Nanobody variants against a HEAT repeat domain-containing protein

Target, a HEAT repeat domain-containing protein from an Acidobacteriota bacterium: MVCCSGKQKLGRSQRPLLLWGIDNPRAVPLIVNFHSHPSPEVRFDVAFALGCFPNETLSVATLLHLMQDTDEEIRDWATFGLGVLGNNDSPEIRDALVRRISDSDEDVREEAMVGLGKRKDRRVLSVLLAALEQPTVTDRVIEGAYMMLDMQNEREGWKGADYAAALRERFSL

Starting nanobody, numbered sequentially along the chain: QVQLQESGGGLVQAGGSLRLSCAASGSNISSSRAGWYRQAPGKQREFVAISKSKTLEYAGSVKGRFTISRDNAKNTVYLQMNSLEPEDTAVYYCNVIVFVQDYWGQGTQVTVSA

A model of the two together, with the target as the first chain:
């Protein structure tokens, strides 16, 4: 992740450089001023940059707004930044993620599934199971299931149906 | 555990081309956010290119010259580098986010001589 913590066990604790050359959270108040700019390119840059500071109070508030943007790419990156990269958990964040599991855009839906899986929110289960039982299953859907199951390692040879079966067993469905 | 193996770096004359590869093992990265970053001596690591979903973004200094791409059958991300300049000299790092975890390659040296 561009701005994620150095928690990697394999010794890569270096923080990635920011897209804009901004790695100081004091930049967040300046970045958020552009959240409603008429240009979708500028609003995208806001969503992308705030993913580098996903736990800052202003970032959370602004990403929640951008998750409802008319532009699907902006919603995708806002949902990713807040839901997947961010560690904050609140009823407001969960409700916003739940609203995105029915988004018109597949990428937005799947990032929301990961975000809800990370938070163990049972409201994701029906949509997650439906996605896991399709002939083709994306890595993000698998990631959502993995997070919801609180797994520590991927299971070799498991496919979508295996994750679906595990979810049904774990949650008595 | 995701492991990333970078390759394709080396010495090239200005105007030349190189293709960097980042082969992943341990997890499928086809839907993952993948990117390339670089660090020149004495400078901070900087963004070069990123791929996630429908999004492809490039640093302004490389736009039009560099292309990020994927071969999902090989579980590999590429950076095609054309019209190389001496200012492109750096260690290039692959980065992938899988299962809400951040993974980095060891880096591959690119040196562009005048």
């Amino acid at each position: 992740m561009v701005c994620c913590s150095g928690k990697q066990k394999l010794g890569r604790s270096q923080r990635p450089l920011l897209l804009w050359g901004i790695d100081n959270p004091r930049a967040v108040p300046l970045i958020v001023n552009f959240h409603s700019h008429p240009s979708p390119e500028v609003r995208f840059d806001v969503a992308f940059a705030l993913g580098c500071f996903p736990n800052e109070t202003l970032s959370v508030a602004t990403l929640l707004h951008l998750m409802q943007d008319t532009d699907e790419e902006i919603r995708d990156w806002a949902t990713f930044g807040l839901g997947v990269l961010g560690n904050n958990d609140s009823p407001e964040i969960r409700d916003a993620l739940v609203r995105r599991i029915s988004d018109s855009d597949e990428d937005v839906r799947e990032e929301a599934m990961v975000g809800l899986g990370k938070r163990k929110d049972r409201r994701v289960l029906s949509v997650l199971l439906a996605a896991l039982e399709q002939p083709t299953v994306t890595d993000r859907v698998i990631e959502g299931a993995y997070m919801m199951l609180d797994m520590q390692n991927e299971r070799e040879g498991w496919k979508g149906a295996d994750y679906a079966a595990a979810l049904r067993e774990r949650f008595s469905l | 555990q995701v492991q990333l193996q970078e390759s394709g770096g080396g010495l090239v004359q200005a105007g030349g081309s190189l293709r960097l590869s980042c082969a992943a093992s341990g997890s499928n990265i086809s839907s993952s956010r993948a990117g390339w970053y670089r660090q020149a001596p004495g400078k901070q690591r900087e963004f070069v290119a990123i791929s996630k979903s429908k999004t492809l973004e490039y640093a302004g200094s490389v736009k039009g010259r560099f292309t990020i791409s994927r071969d999902n059958a090989k579980n590999t991300v590429y950076l095609q580098m054309n019209s190389l300049e001496p200012e492109d000299t750096a260690v290039y790092y692959c980065n992938v986010i899988v299962f809400v975890q951040d993974y980095w390659g060891q880096g591959t040296q690119v040196t562009v001589s005048a």

All structures and effects on binding described here are computational predictions, not measurements.

(1) Phenylalanine in place of Lys52, in the binder's CDR2, is predicted to strongly disfavor binding relative to the starting design, the initial reference. The lysine forms salt bridges with target Asp76 and Glu111 and lies against Trp77 and Phe80. The variant cannot be placed reliably, perhaps because phenylalanine offers these acids no polar partner.

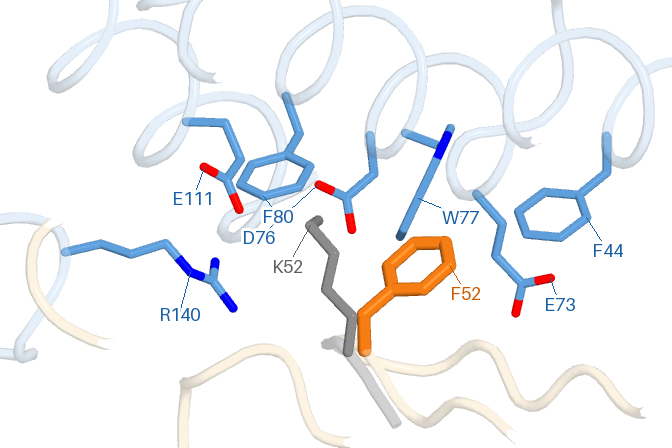
Phenylalanine in place of Lys52 near target Asp76, Trp77 and Glu111, with the old side chain gray, the new orange and target residues blue. These views use one predicted model apiece and draw its polar contacts as dashes; a bond that most other predictions lack is treated as absent in the text.

(2) For tyrosine in place of Gly26, glycine in place of Ser27, leucine in place of Val98 and aspartate in place of Phe99, the prediction is much poorer binding. CDR1 loses a hydrogen bond to target Glu154. In CDR3, packing against target Glu143, Tyr146 and Glu154 gives way to a carboxylate that hydrogen-bonds to Tyr146 but may repel Glu143. No single mutation's effect is isolated.

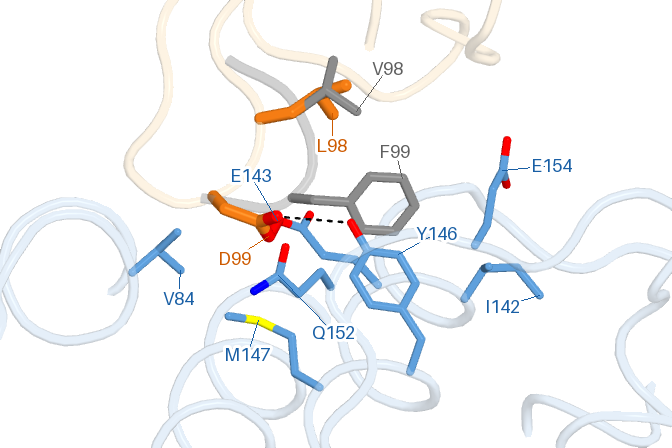
Aspartate in place of Phe99 and leucine in place of Val98, near target Glu143 and Tyr146.

(3) With proline in place of Ser53 in CDR2, the binder's modelled hold is much looser. The serine hydrogen-bonds to target Asp76 and Arg140. Proline lacks a hydroxyl and may distort the loop, although no dependable structure shows this.

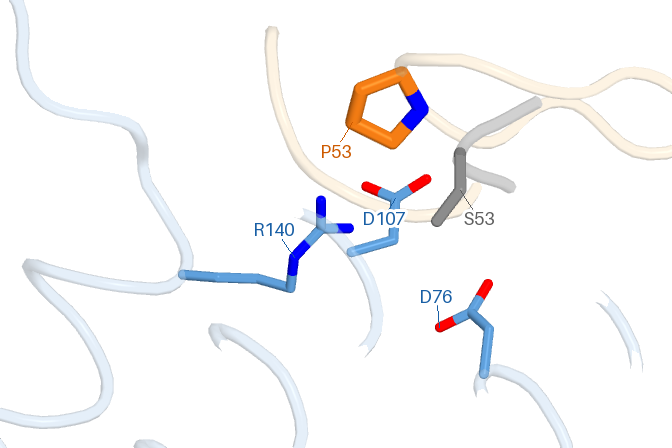
Proline in place of Ser53, near target Asp76, Asp107 and Arg140.

(4) The variant with aspartate in place of Arg33, glutamine in place of Lys52, asparagine in place of Ser53 and phenylalanine in place of Tyr103 has sharply reduced predicted affinity. Its placement is uncertain. Removing two positive side chains that rest on target Trp77 and Phe80 plausibly suits the acidic surroundings poorly.

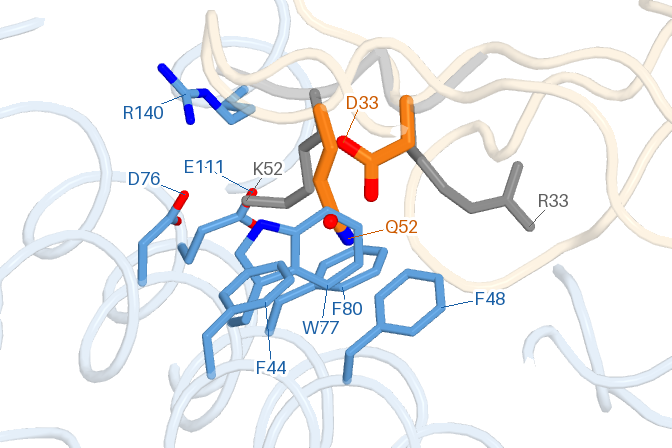
Glutamine in place of Lys52 and aspartate in place of Arg33, laid onto the earlier pose near target Asp76, Trp77 and Phe80.

(5) Carrying alanine in place of Val100 in CDR3, the binder is improved in predicted binding and becomes the reference. Packing against target Val84, Lys118 and Met147 disappears, but the backbone hydrogen bond to Glu143 remains. The smaller residue may let the binder resettle: its Ser31 gains a backbone hydrogen bond to target Arg140, while its Ser30 loses a hydrogen bond to target Asp139.

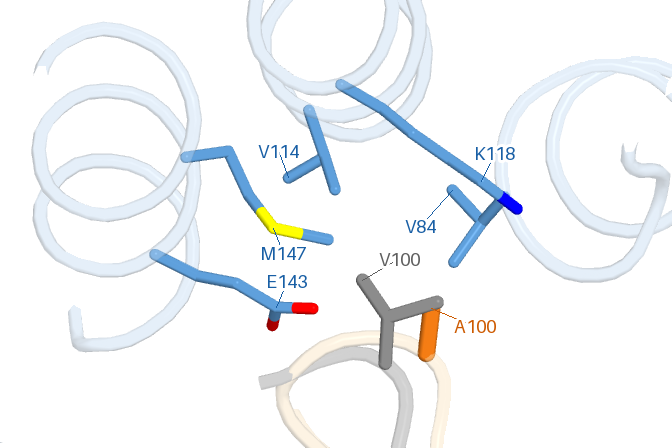
Alanine in place of Val100, near target Val84, Lys118 and Met147.

(6) Asparagine in place of Ser31, in CDR1, is computed to disfavor binding. The backbone hydrogen bond to target Arg140 persists, but hydrogen bonding from this position to Asp139 is lost, which may contribute.

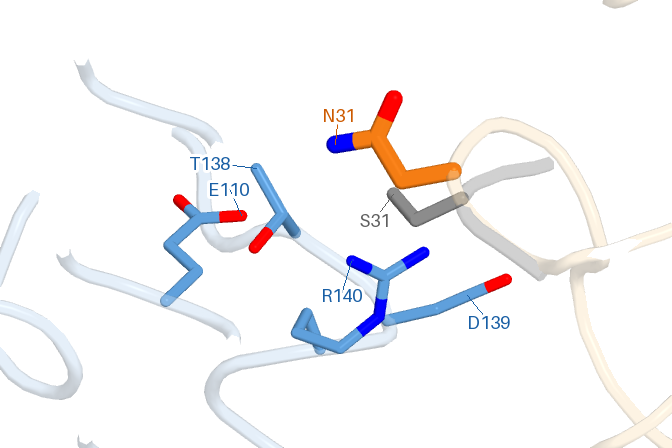
Asparagine in place of Ser31, near target Asp139 and Arg140.

(7) For tyrosine in place of Ala100, the expected result is much poorer binding. The ring contacts target Lys118 and Met147, but the backbone hydrogen bond to Glu143 goes, as do contacts made by CDR1 and CDR2. Its bulk probably displaces the binder.

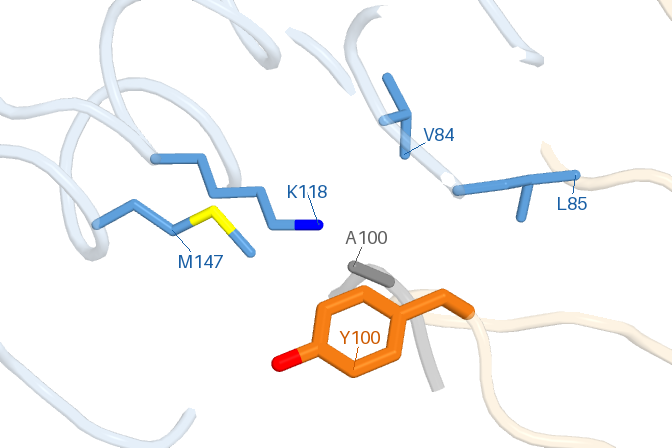
Tyrosine in place of Ala100, near target Lys118 and Met147.

(8) With arginine in place of Ser30, tyrosine in place of Lys52, lysine in place of Phe99 and tyrosine in place of Asp102, the predicted hold is far looser. The binder shifts, pairing Arg30 with target Asp139 and setting Tyr102 against target Phe48 and Leu85. Such gains apparently fail to offset losses that include the salt bridges of binder Lys52 and the packing of Phe99.

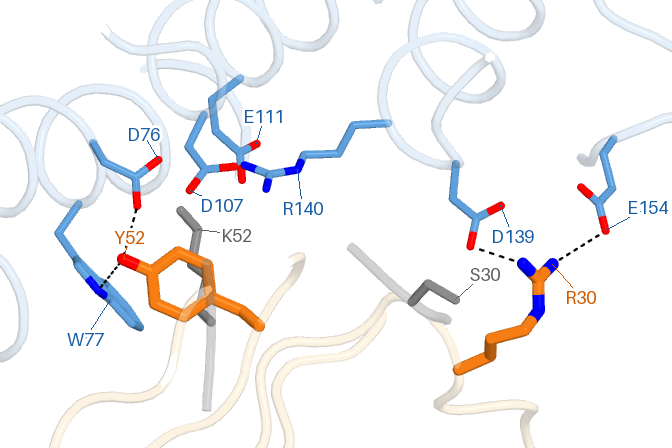
Tyrosine in place of Lys52 and arginine in place of Ser30, near target Asp76, Trp77 and Asp139.

(9) Phenylalanine in place of Ser31 is modelled as an affinity-enhancing mutation and joins Ala100 in the reference. Serine hydrogen-bonds to target Asp139 and Arg140, whereas phenylalanine only grazes Asp139. The binder moves, bringing its Ile29 against target Asp139 and its Arg33 against target Arg140. The ring's own contacts do not explain the gain, which may be indirect.

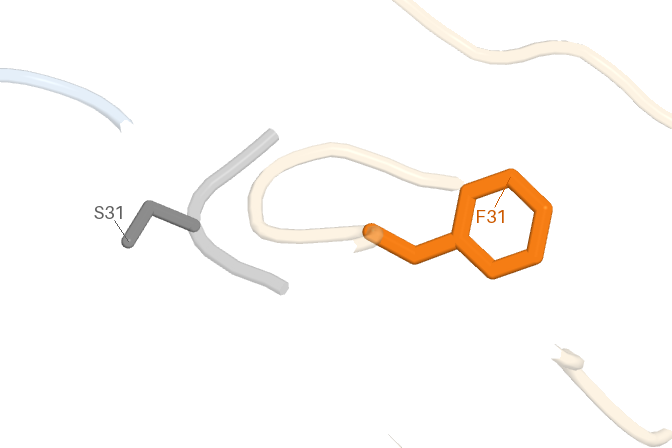
Phenylalanine in place of Ser31, with the old binder laid onto the new pose and no target residue close enough to draw.

(10) Carrying glutamine in place of Phe31, the binder is severely impaired in predicted binding. Glutamine touches target Thr138 and hydrogen-bonds to the Asp139 backbone, yet binder Ile29, Ser30 and Arg33 lose contacts with target Asp139 or Arg140. These neighboring losses may outweigh the local gain.

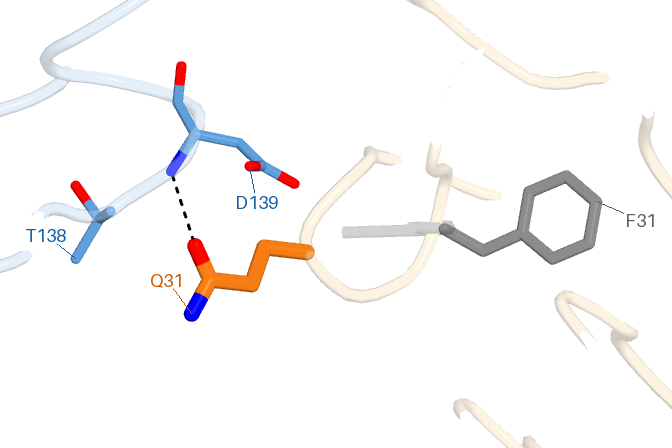
Glutamine in place of Phe31, near target Thr138 and Asp139, with the old binder laid onto the new pose.

(11) Histidine in place of Lys52 has a roughly neutral influence on computed binding and is not retained. The salt bridges go, but histidine hydrogen-bonds to target Glu111 and still lies against Trp77 and Phe80. The contrast with phenylalanine suggests that a ring is tolerated if it can engage that glutamate.

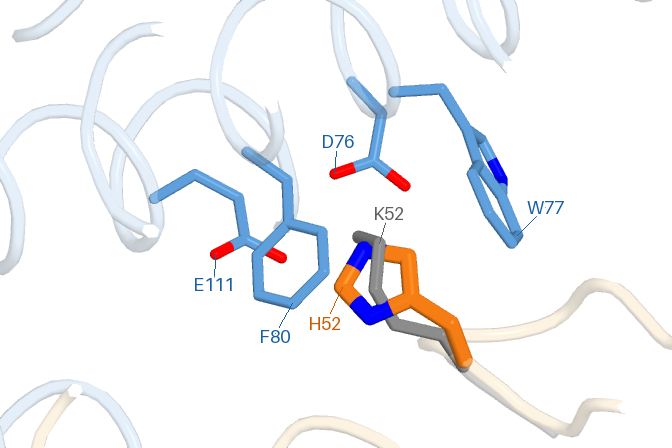
Histidine in place of Lys52, near target Trp77, Phe80 and Glu111.

(12) For lysine in place of Val98 in CDR3, predicted binding is essentially unaffected, and the reference stands. Marginal contact with target Glu143 gives way to salt bridges with Asp139 and Glu154. Binder Ile29 and Ser30 lose contacts with target Asp139, possibly cancelling the benefit.

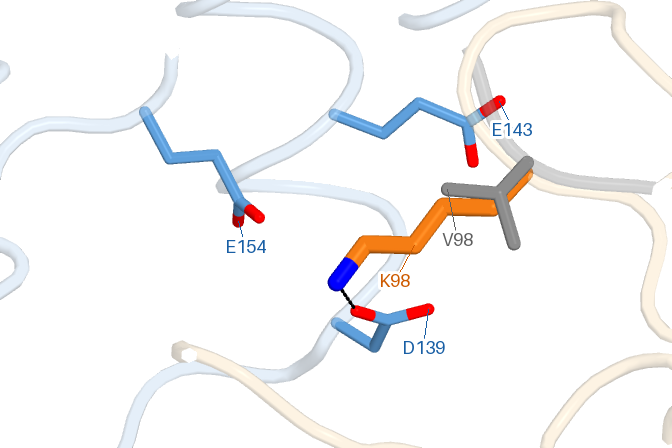
Lysine in place of Val98, near target Asp139, Glu143 and Glu154.

(13) With tyrosine in place of Thr55 in CDR2, the modelled hold is neither appreciably tighter nor looser, so threonine stays. Threonine hydrogen-bonds to target Glu73 and Trp77, whereas tyrosine rests against Glu73 and Asp76. New packing may compensate for the missing bonds.

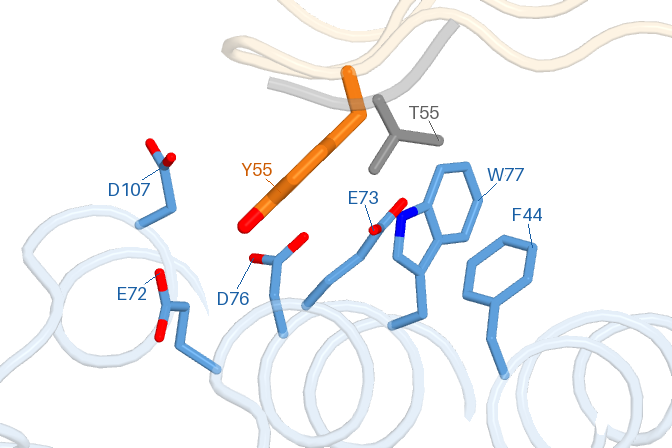
Tyrosine in place of Thr55, near target Glu73, Asp76 and Trp77.

(14) The variant with serine in place of Arg33, histidine in place of Lys52, tyrosine in place of Glu57 and glycine in place of Asp102 has enhanced predicted affinity and becomes the reference. In CDR2, Tyr57 keeps the glutamate's contacts with target Phe44 and Phe48 and adds a hydrogen bond to Asp45, plausibly a better match for an aromatic patch bordered by an acid. Binder His52 hydrogen-bonds to target Asp76 and Glu111. Binder position 33 gives up salt bridges to target Glu111 and Glu143, and position 102 its bond to target Met1. The gain cannot be assigned to one mutation, and histidine alone is neutral in variant 11.

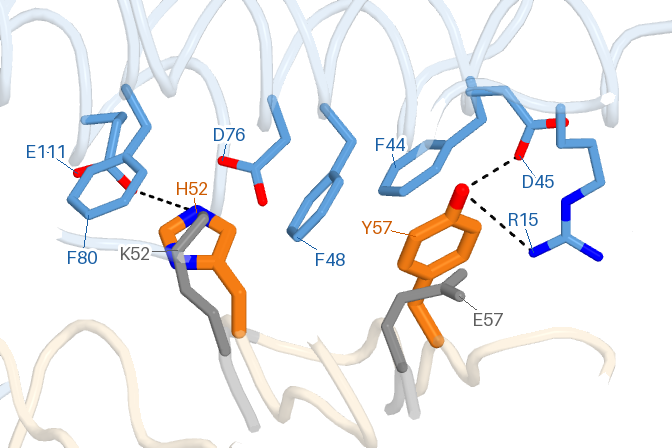
Histidine in place of Lys52 and tyrosine in place of Glu57, near target Phe44, Asp45, Phe48 and Glu111.

(15) Carrying threonine in place of Asn28, lysine in place of His52, valine in place of Ile97 and aspartate in place of Gly102, the binder is about unchanged in expected binding, and none is kept. Lysine restores the salt bridges to target Asp76 and Glu111. Threonine still engages target Glu154, valine still meets target Phe80 and Leu85, and aspartate finds no lasting partner, consistent with largely equivalent exchanges.

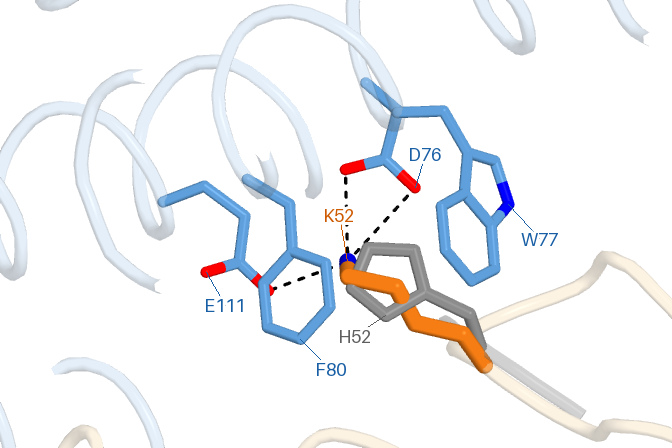
Lysine in place of His52, near target Asp76, Trp77 and Glu111.

(16) Serine in place of Ala100 has little influence on predicted binding, and alanine is retained. Where alanine makes only glancing contacts, serine hydrogen-bonds to target Lys118 and the Val84 backbone. Taken with valine and tyrosine, this suggests that small size matters more here than added contacts.

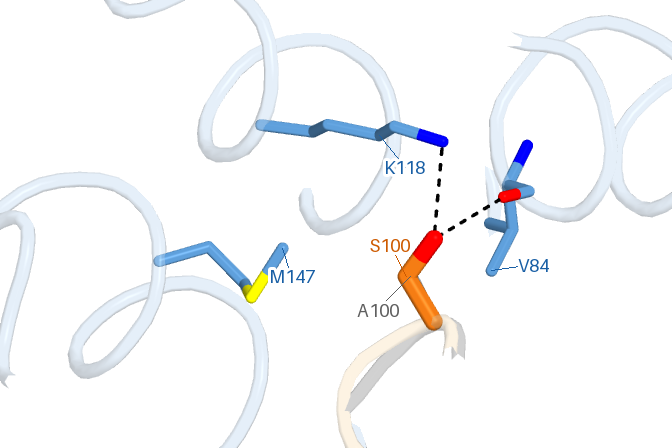
Serine in place of Ala100, near target Val84, Lys118 and Met147.

(17) For glutamate in place of Ser30 in CDR1, computed binding is about the same, leaving the reference unchanged. Backbone hydrogen bonds to target Asp139 and Arg140 persist. A new salt bridge to that arginine is perhaps balanced by repulsion from the aspartate.

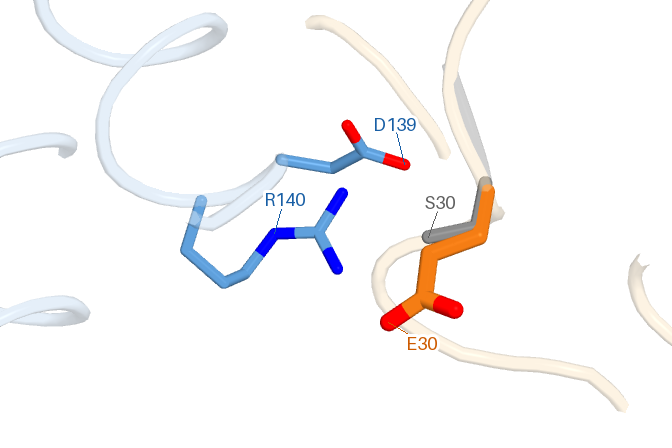
Glutamate in place of Ser30, near target Asp139 and Arg140.

The best design is variant 14, predicted to bind far better than the start through a confidently modelled interface. It carries Phe31, Ser33, His52, Tyr57, Ala100 and Gly102.

Final sequence: QVQLQESGGGLVQAGGSLRLSCAASGSNISFSSAGWYRQAPGKQREFVAISHSKTLYYAGSVKGRFTISRDNAKNTVYLQMNSLEPEDTAVYYCNVIVFAQGYWGQGTQVTVSA

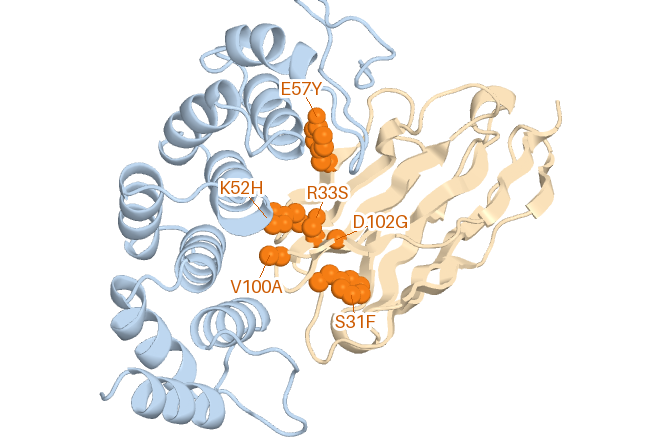
The final complex, with the target pale blue, the binder pale orange and side chains that differ from the start as orange spheres.

The predictions favor a CDR2 that matches the target's mixture of acids and aromatic rings. Histidine or lysine at binder position 52 reaches target Asp76 and Glu111 while covering Trp77 and Phe80. Beside it, Ser53 offers a hydroxyl to target Asp76, Lys54 a positive charge to target Asp105 and Asp107, and Tyr57 a hydrogen-bonding ring to target Phe44, Asp45 and Phe48. Binder Tyr37, Phe47, Ile50 and Ile97 add hydrophobic packing.

They also favor CDR1 backbone contacts with target Asp139 and Arg140, phenylalanine at binder position 31, Phe99 retained against target Glu143 and Tyr146, and alanine or serine at binder position 100. In the binder, they disfavor phenylalanine at 52, proline at 53, amide side chains at 31 and bulk at 100, and they give little reward to new salt bridges that displace neighboring contacts or bring like charges together.